An arginine sits in a loop just short of the C-terminus of the target, a LuxR-family regulatory protein from Flavobacteriales. It offers a binder a positive charge, a long stem to lean against and a backbone open to hydrogen bonds. The binder here is a nanobody, and both chains are numbered sequentially. All the structures and binding effects that follow are computed, and however plausible, none has been measured.

Target sequence: MSPSIAYKTLKLLRNPQEFHLKKCHENIKLSSREIEVLEQLSRGLNYNIIALNLFLSPSTIRKHIENIYTKLKVHNKLEAIEKAKTNRII

Starting nanobody: EVKLVESGGGLVQPGGSLRLSCAASGSTSRFYVMGWYRQTPGKQRDLVADITRLGNAKYGDSVKGRFTISRDNTKNTVYLQMNSLKPEDTAVYYCYGKAGDEEKYWGQGTQVTVSS

In silico complex, binder last:
Amino acid sequence: MSPSIAYKTLKLLRNPQEFHLKKCHENIKLSSREIEVLEQLSRGLNYNIIALNLFLSPSTIRKHIENIYTKLKVHNKLEAIEKAKTNRII
Amino acid sequence: EVKLVESGGGLVQPGGSLRLSCAASGSTSRFYVMGWYRQTPGKQRDLVADITRLGNAKYGDSVKGRFTISRDNTKNTVYLQMNSLKPEDTAVYYCYGKAGDEEKYWGQGTQVTVSS
């Protein structure tokens, strides 16, 4: 016999706010340039090469990477790439 | 001005094949997701397939194993190879693209009819 009554009770007690429902909101909004940078990061390119490929300075690439991490709420390249793949940004 | 232009639709017999193409042009032609939706009269558009720039493809359940999506990023073009076509695949197929800032774009649609 499954504990379905206990499960339903927990569901009802947590139901009404449905914190997850309030999050069908803004998607992660990376700019086209940020997506280009992130795509090249996922291919293993360092920021100097990315700068050359996009005709930007390395300091500009670093700022894009910082913005990407902030928008994705991640702390490093691996997390950024995995989150972007999960959200199908790349 | 961004345009998505479909081609390759038409009439085909059951069991046959078609290849759809969709070329993106205009000032914002770098879509990070491109793909296809289809619509029959009286129904909502359903995902057929889409693909990221790195090649991560997603398929609707009814077409998995029969359809293959691919893209050529240098031409900003997405392709849909449709094999083993069935009458229930008859629909208007719409090209779809998602650009930065979650901007979404739709083509005008191309008719695919699978009939004897």

That arginine, R88, is followed by I89 and I90. The site also includes a loop from I28 to S31 and a helix bearing S32, I35, E36, E39 and S42. The nanobody's CDR2 meets the target's tail and E39, CDR3 follows the loop, and CDR1 touches the helix and I89. Each design changes binder residues in the parent sequence, meaning the best one so far, and is compared with it.

We begin with N56Q and G100N. N56 in CDR2 has a backbone hydrogen bond with target R88, and G100 in CDR3 has one with target S32. For binding to the target, the pair is predicted to be detrimental. Q56 keeps its bond, but the pose shifts and N100 rests against target K29. Binder Y32 gains hydrogen bonds to the target loop, while binder D101 loses its backbone pairing with target L30. A side chain at 100 may displace CDR3, though the two changes cannot be separated.

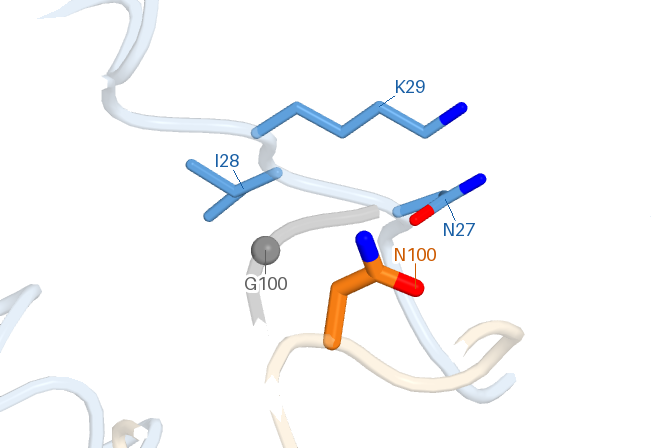
G100N beside target N27, I28 and K29, with the old side chain in gray, the new one in orange and target residues in blue. Only one of the repeated predictions is pictured each time, with dashes for its possible hydrogen bonds; only those that persist from model to model count as bonds in the text.

Next come D50Q and D101Y. D50 in CDR2 forms a salt bridge with target R88, and D101 in CDR3 pairs with the backbone of target L30. Here's the deal with this variant: it is predicted to bind far worse. No reliable pose emerges. Glutamine cannot supply the charge for the bridge and tyrosine may crowd the loop, so either could be responsible.

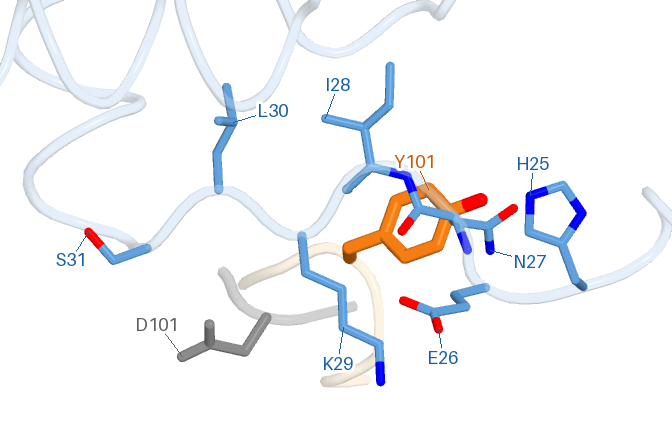
D101Y beside the target stretch from H25 to S31.

D50H changes only the partner of target R88. The computed verdict is greatly reduced binding, and the model cannot place the binder with confidence. Histidine is larger and mostly neutral, so the likely cause is the loss of a compact carboxylate facing the arginine.

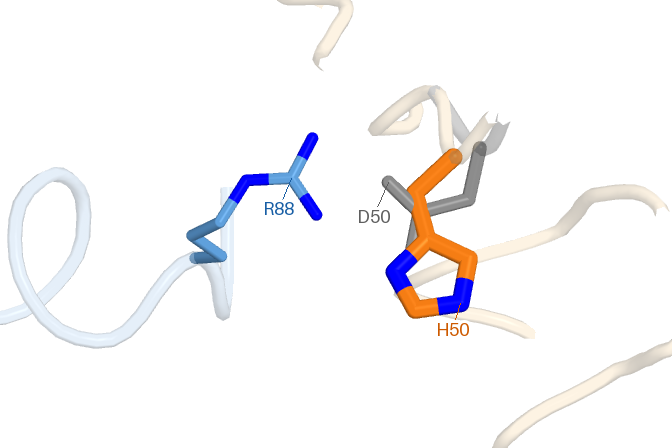
D50H with target R88.

A57P puts a proline into CDR2, where alanine only grazes target R88. Judged against the parent sequence, it confers essentially no change in predicted binding. The proline grazes R88 too, suggesting that this side chain contributes little. The parent sequence keeps A57.

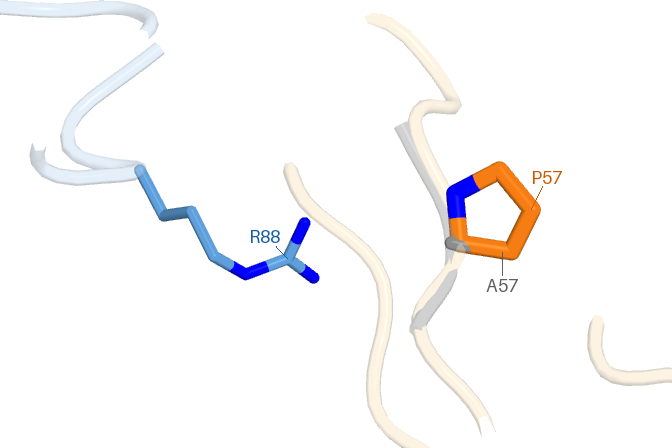
A57P with target R88.

I51N and T52G change two neighbors in CDR2. I51 hardly meets target R88, whereas T52 lies against target R88 and I90 and hydrogen-bonds to the I90 backbone. The pair seems to hurt predicted binding badly, leaving no dependable pose. Glycine removes the threonine's contact surface, and asparagine puts a polar group at a position that usually supports the nanobody's core. Either could unsettle CDR2.

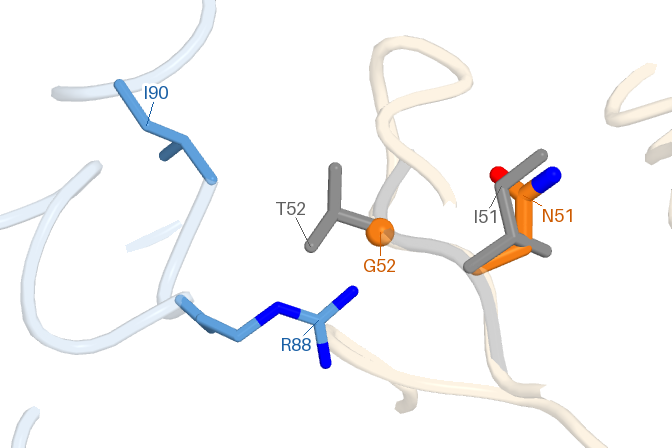
T52G and I51N with target R88 and I90.

L54V shortens a CDR2 leucine that rests on target I90. Introduced into the binder, it gives a predicted affinity that is compromised, and the pose becomes uncertain. Valine is still hydrophobic, but it branches close to the backbone and probably lacks the reach to cover I90.

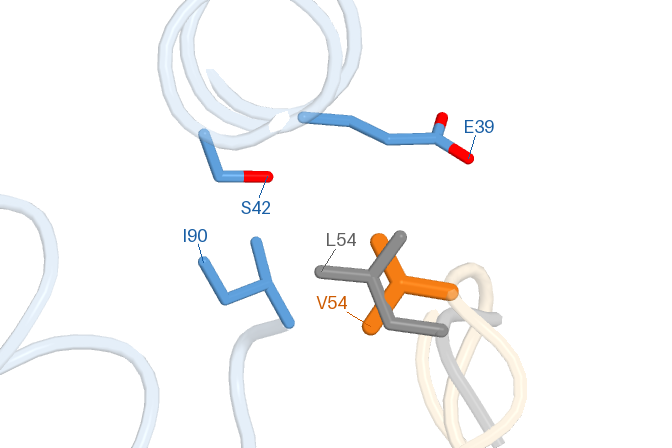
L54V with target E39, S42 and I90.

D50W and T52E replace both the salt bridge partner of target R88 and the threonine touching R88 and I90. For binding, the combination is predicted to be highly detrimental. With no trustworthy pose, we can only infer that a glutamate at 52 does not make up for the charge lost at 50, or that the larger side chains do not fit.

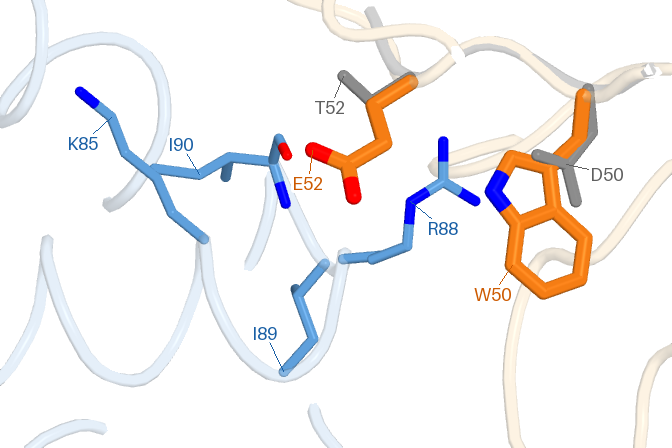
T52E and D50W with target K85, R88, I89 and I90.

Now consider R53S and D101R. R53 in CDR2 lies against target E39 and forms a salt bridge with it, while D101 pairs with the backbone of target L30. This variant is expected to bind far worse, and it finds no convincing pose. Serine gives up the bridge, and arginine at 101 brings positive charge near target K29. Both are plausible causes.

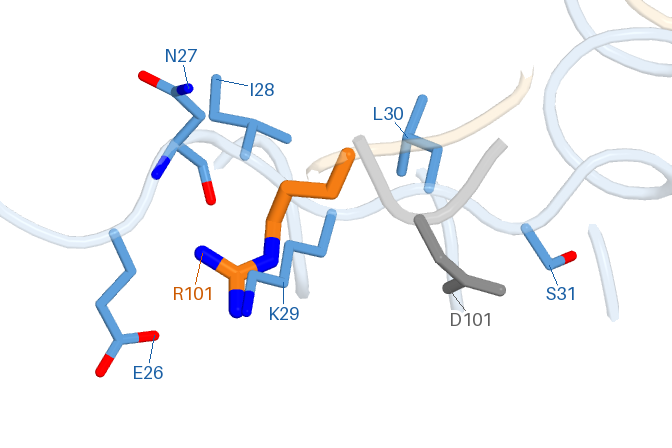
D101R beside the target stretch from E26 to S31.

E102N and K104E both fall in CDR3. E102 rests against target K29, and K104 has no lasting contact with the target. The computed verdict is greatly improved binding. N102 stays against K29 and adds a hydrogen bond to the backbone of target I28, and binder D101 now leans on K29 as well. An amide can donate a hydrogen bond where a carboxylate cannot, which may seat CDR3 better.

E104 ends up near the like charge of target E26, so the contacts show no benefit from it, but neither change is made alone. The gain comes even though binder R30 loses its salt bridge with target E36 and binder T52 loses its hydrogen bond to target I90. Both changes enter the parent sequence.

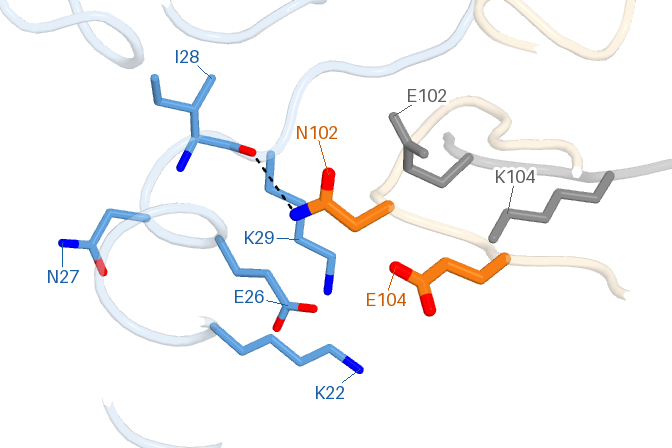
E102N and K104E with target K22, E26, N27, I28 and K29.

N102G removes the side chain of the asparagine that touches target I28 and K29. Judged against the new parent sequence, it confers sharply diminished binding in the model. Glycine merely brushes the target loop, the pose shifts, and binder D101 loses its hold on target K29 and L30. The asparagine probably helps keep this stretch of CDR3 in place.

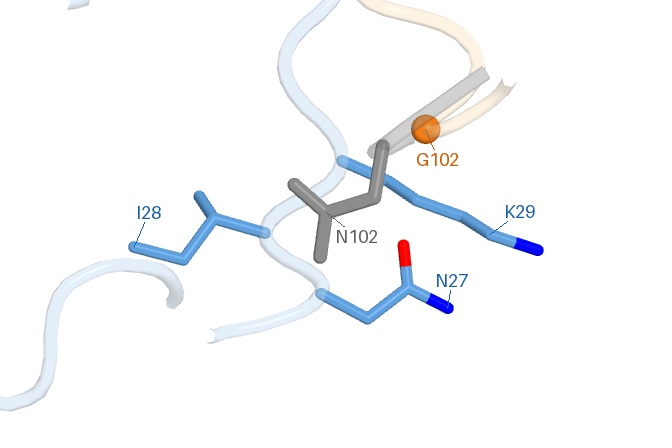
N102G with target N27, I28 and K29.

V33L lengthens a CDR1 residue that only just reaches target R88. The change seems to help, according to the prediction. Leucine now lies against R88, and its extra reach likely buries more of the arginine while leaving the salt bridge with binder D50 intact. L33 joins the parent sequence.

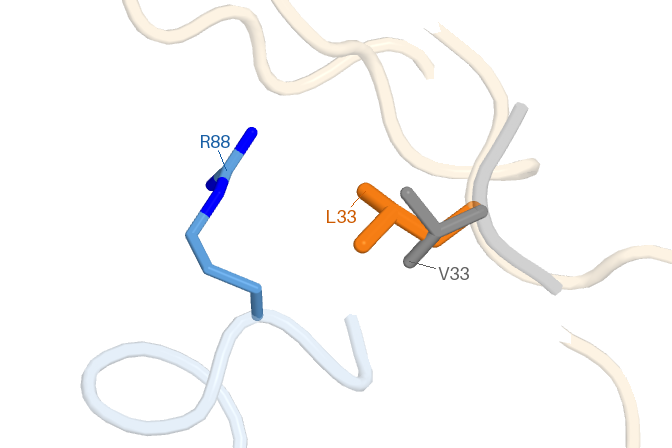
V33L with target R88.

A57S adds a hydroxyl to the CDR2 alanine at the edge of target R88. Introduced into the binder, it gives a predicted affinity that is about conserved. Serine makes no more contact than alanine or proline, as expected of a peripheral position. Alanine stays.

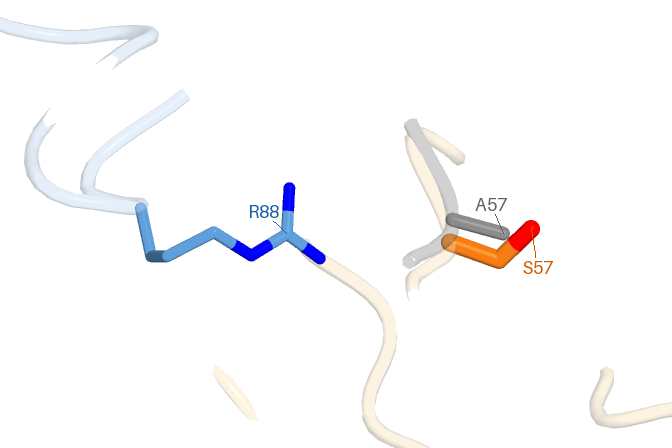
A57S with target R88.

D50F replaces an aspartate that, in this parent sequence, has both a salt bridge and a backbone hydrogen bond with target R88. For binding, the change is predicted to be strongly detrimental, and no pose can be trusted. Aromatic rings can stack on arginine, but here a ring appears to be no substitute for the charge.

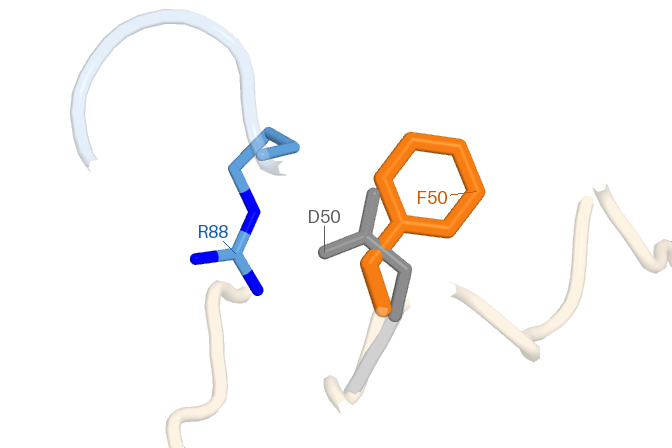
D50F with target R88.

G100I and N102Q enlarge two CDR3 residues. G100 skims target L30, S31, S32 and I35, while N102 hydrogen-bonds to the target I28 backbone and rests on K29. The deal with this variant is that it binds far worse in the model. I100 presses on target S31, S32 and I35, and Q102 keeps the hydrogen bond. Yet the pose shifts, and binder D101 loses its pairing with target L30. The added packing apparently cannot repay that loss.

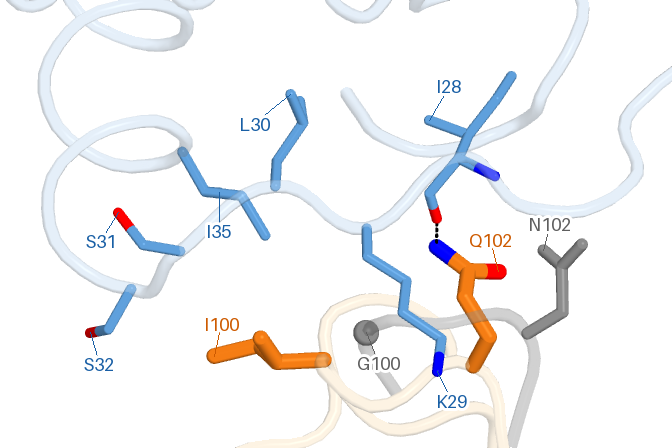
G100I and N102Q with target I28, K29, L30, S31, S32 and I35.

G100I alone replaces the same lightly touching glycine and leaves N102 in place. The computed verdict is greatly reduced binding. I100 meets target S32, the pose shifts, and binder N102 comes away from target K29. As in every design with a side chain at 100, the D101 bond to target L30 disappears, which suggests that glycine lets CDR3 lie close enough to pair backbones. Isoleucine suffices for a large loss, so the effect of N102Q remains unknown.

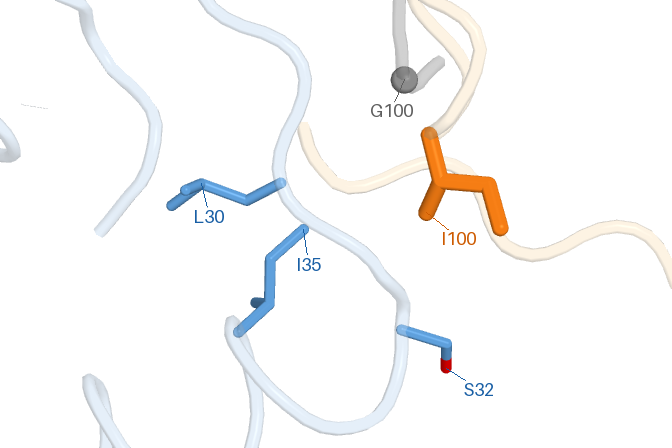
G100I with target L30, S32 and I35.

L33A trims the CDR1 leucine lying against target R88. Judged against the parent sequence, it confers diminished predicted binding. Alanine scarcely reaches the arginine, much like the original valine, which supports the idea that side-chain length matters here.

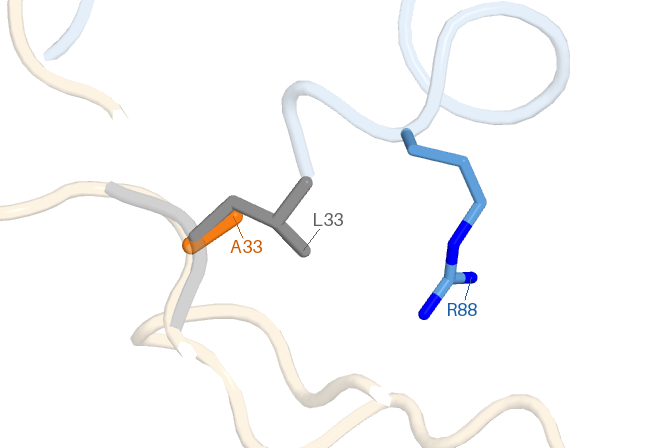
L33A with target R88.

D50W, now on its own, replaces the aspartate paired with target R88. The change seems to hurt predicted binding severely, and the model settles on no reliable pose. Every replacement tried at 50 is both bulkier and without the negative charge, so crowding and the lost salt bridge may each contribute.

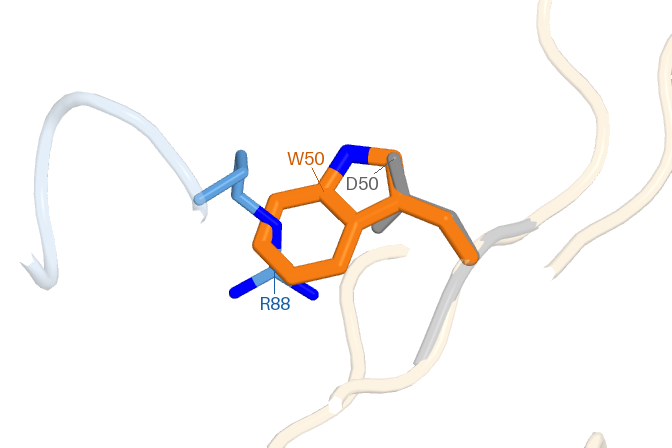
D50W with target R88.

The best design overall carries V33L, E102N and K104E. It has a confidently modelled interface and is predicted to bind far better than the starting nanobody.

Final nanobody: EVKLVESGGGLVQPGGSLRLSCAASGSTSRFYLMGWYRQTPGKQRDLVADITRLGNAKYGDSVKGRFTISRDNTKNTVYLQMNSLKPEDTAVYYCYGKAGDNEEYWGQGTQVTVSS

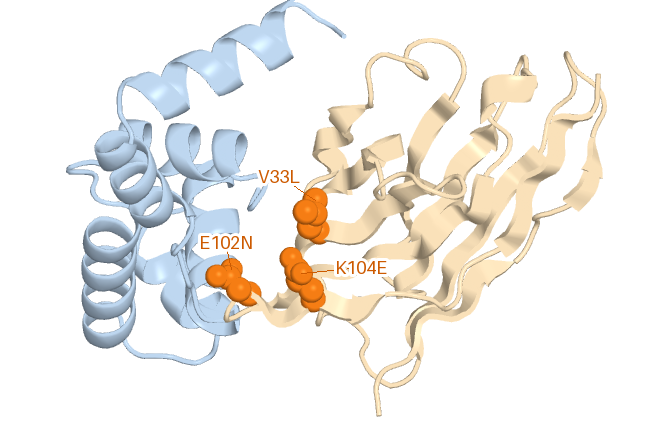
The whole final complex, with the target in pale blue, the binder in pale orange and the side chains that differ from the start as orange spheres.

For this target, the predictions favor a binder that surrounds R88, with a small acidic side chain at 50 for the salt bridge and a leucine at 33 for packing. Binder T52, N56 and K58 complete that setting, while 57 tolerates alanine, proline or serine. Target I90 is better served by leucine than valine at 54. Binder Y32 covers target I35 and I89, and binder R53 pairs with target E39, although neither is tested alone.

Along the target's loop, the predictions favor close backbone contact: glycine at 100, D101 paired with target L30, and an asparagine at 102 that hydrogen-bonds to target I28 and rests on K29. E104 accompanies that asparagine without a demonstrated role of its own. The changes to avoid are bulky, uncharged residues at 50, shorter side chains at 33 and 54, glycine at 102, and added bulk at 100, even when it makes new contacts.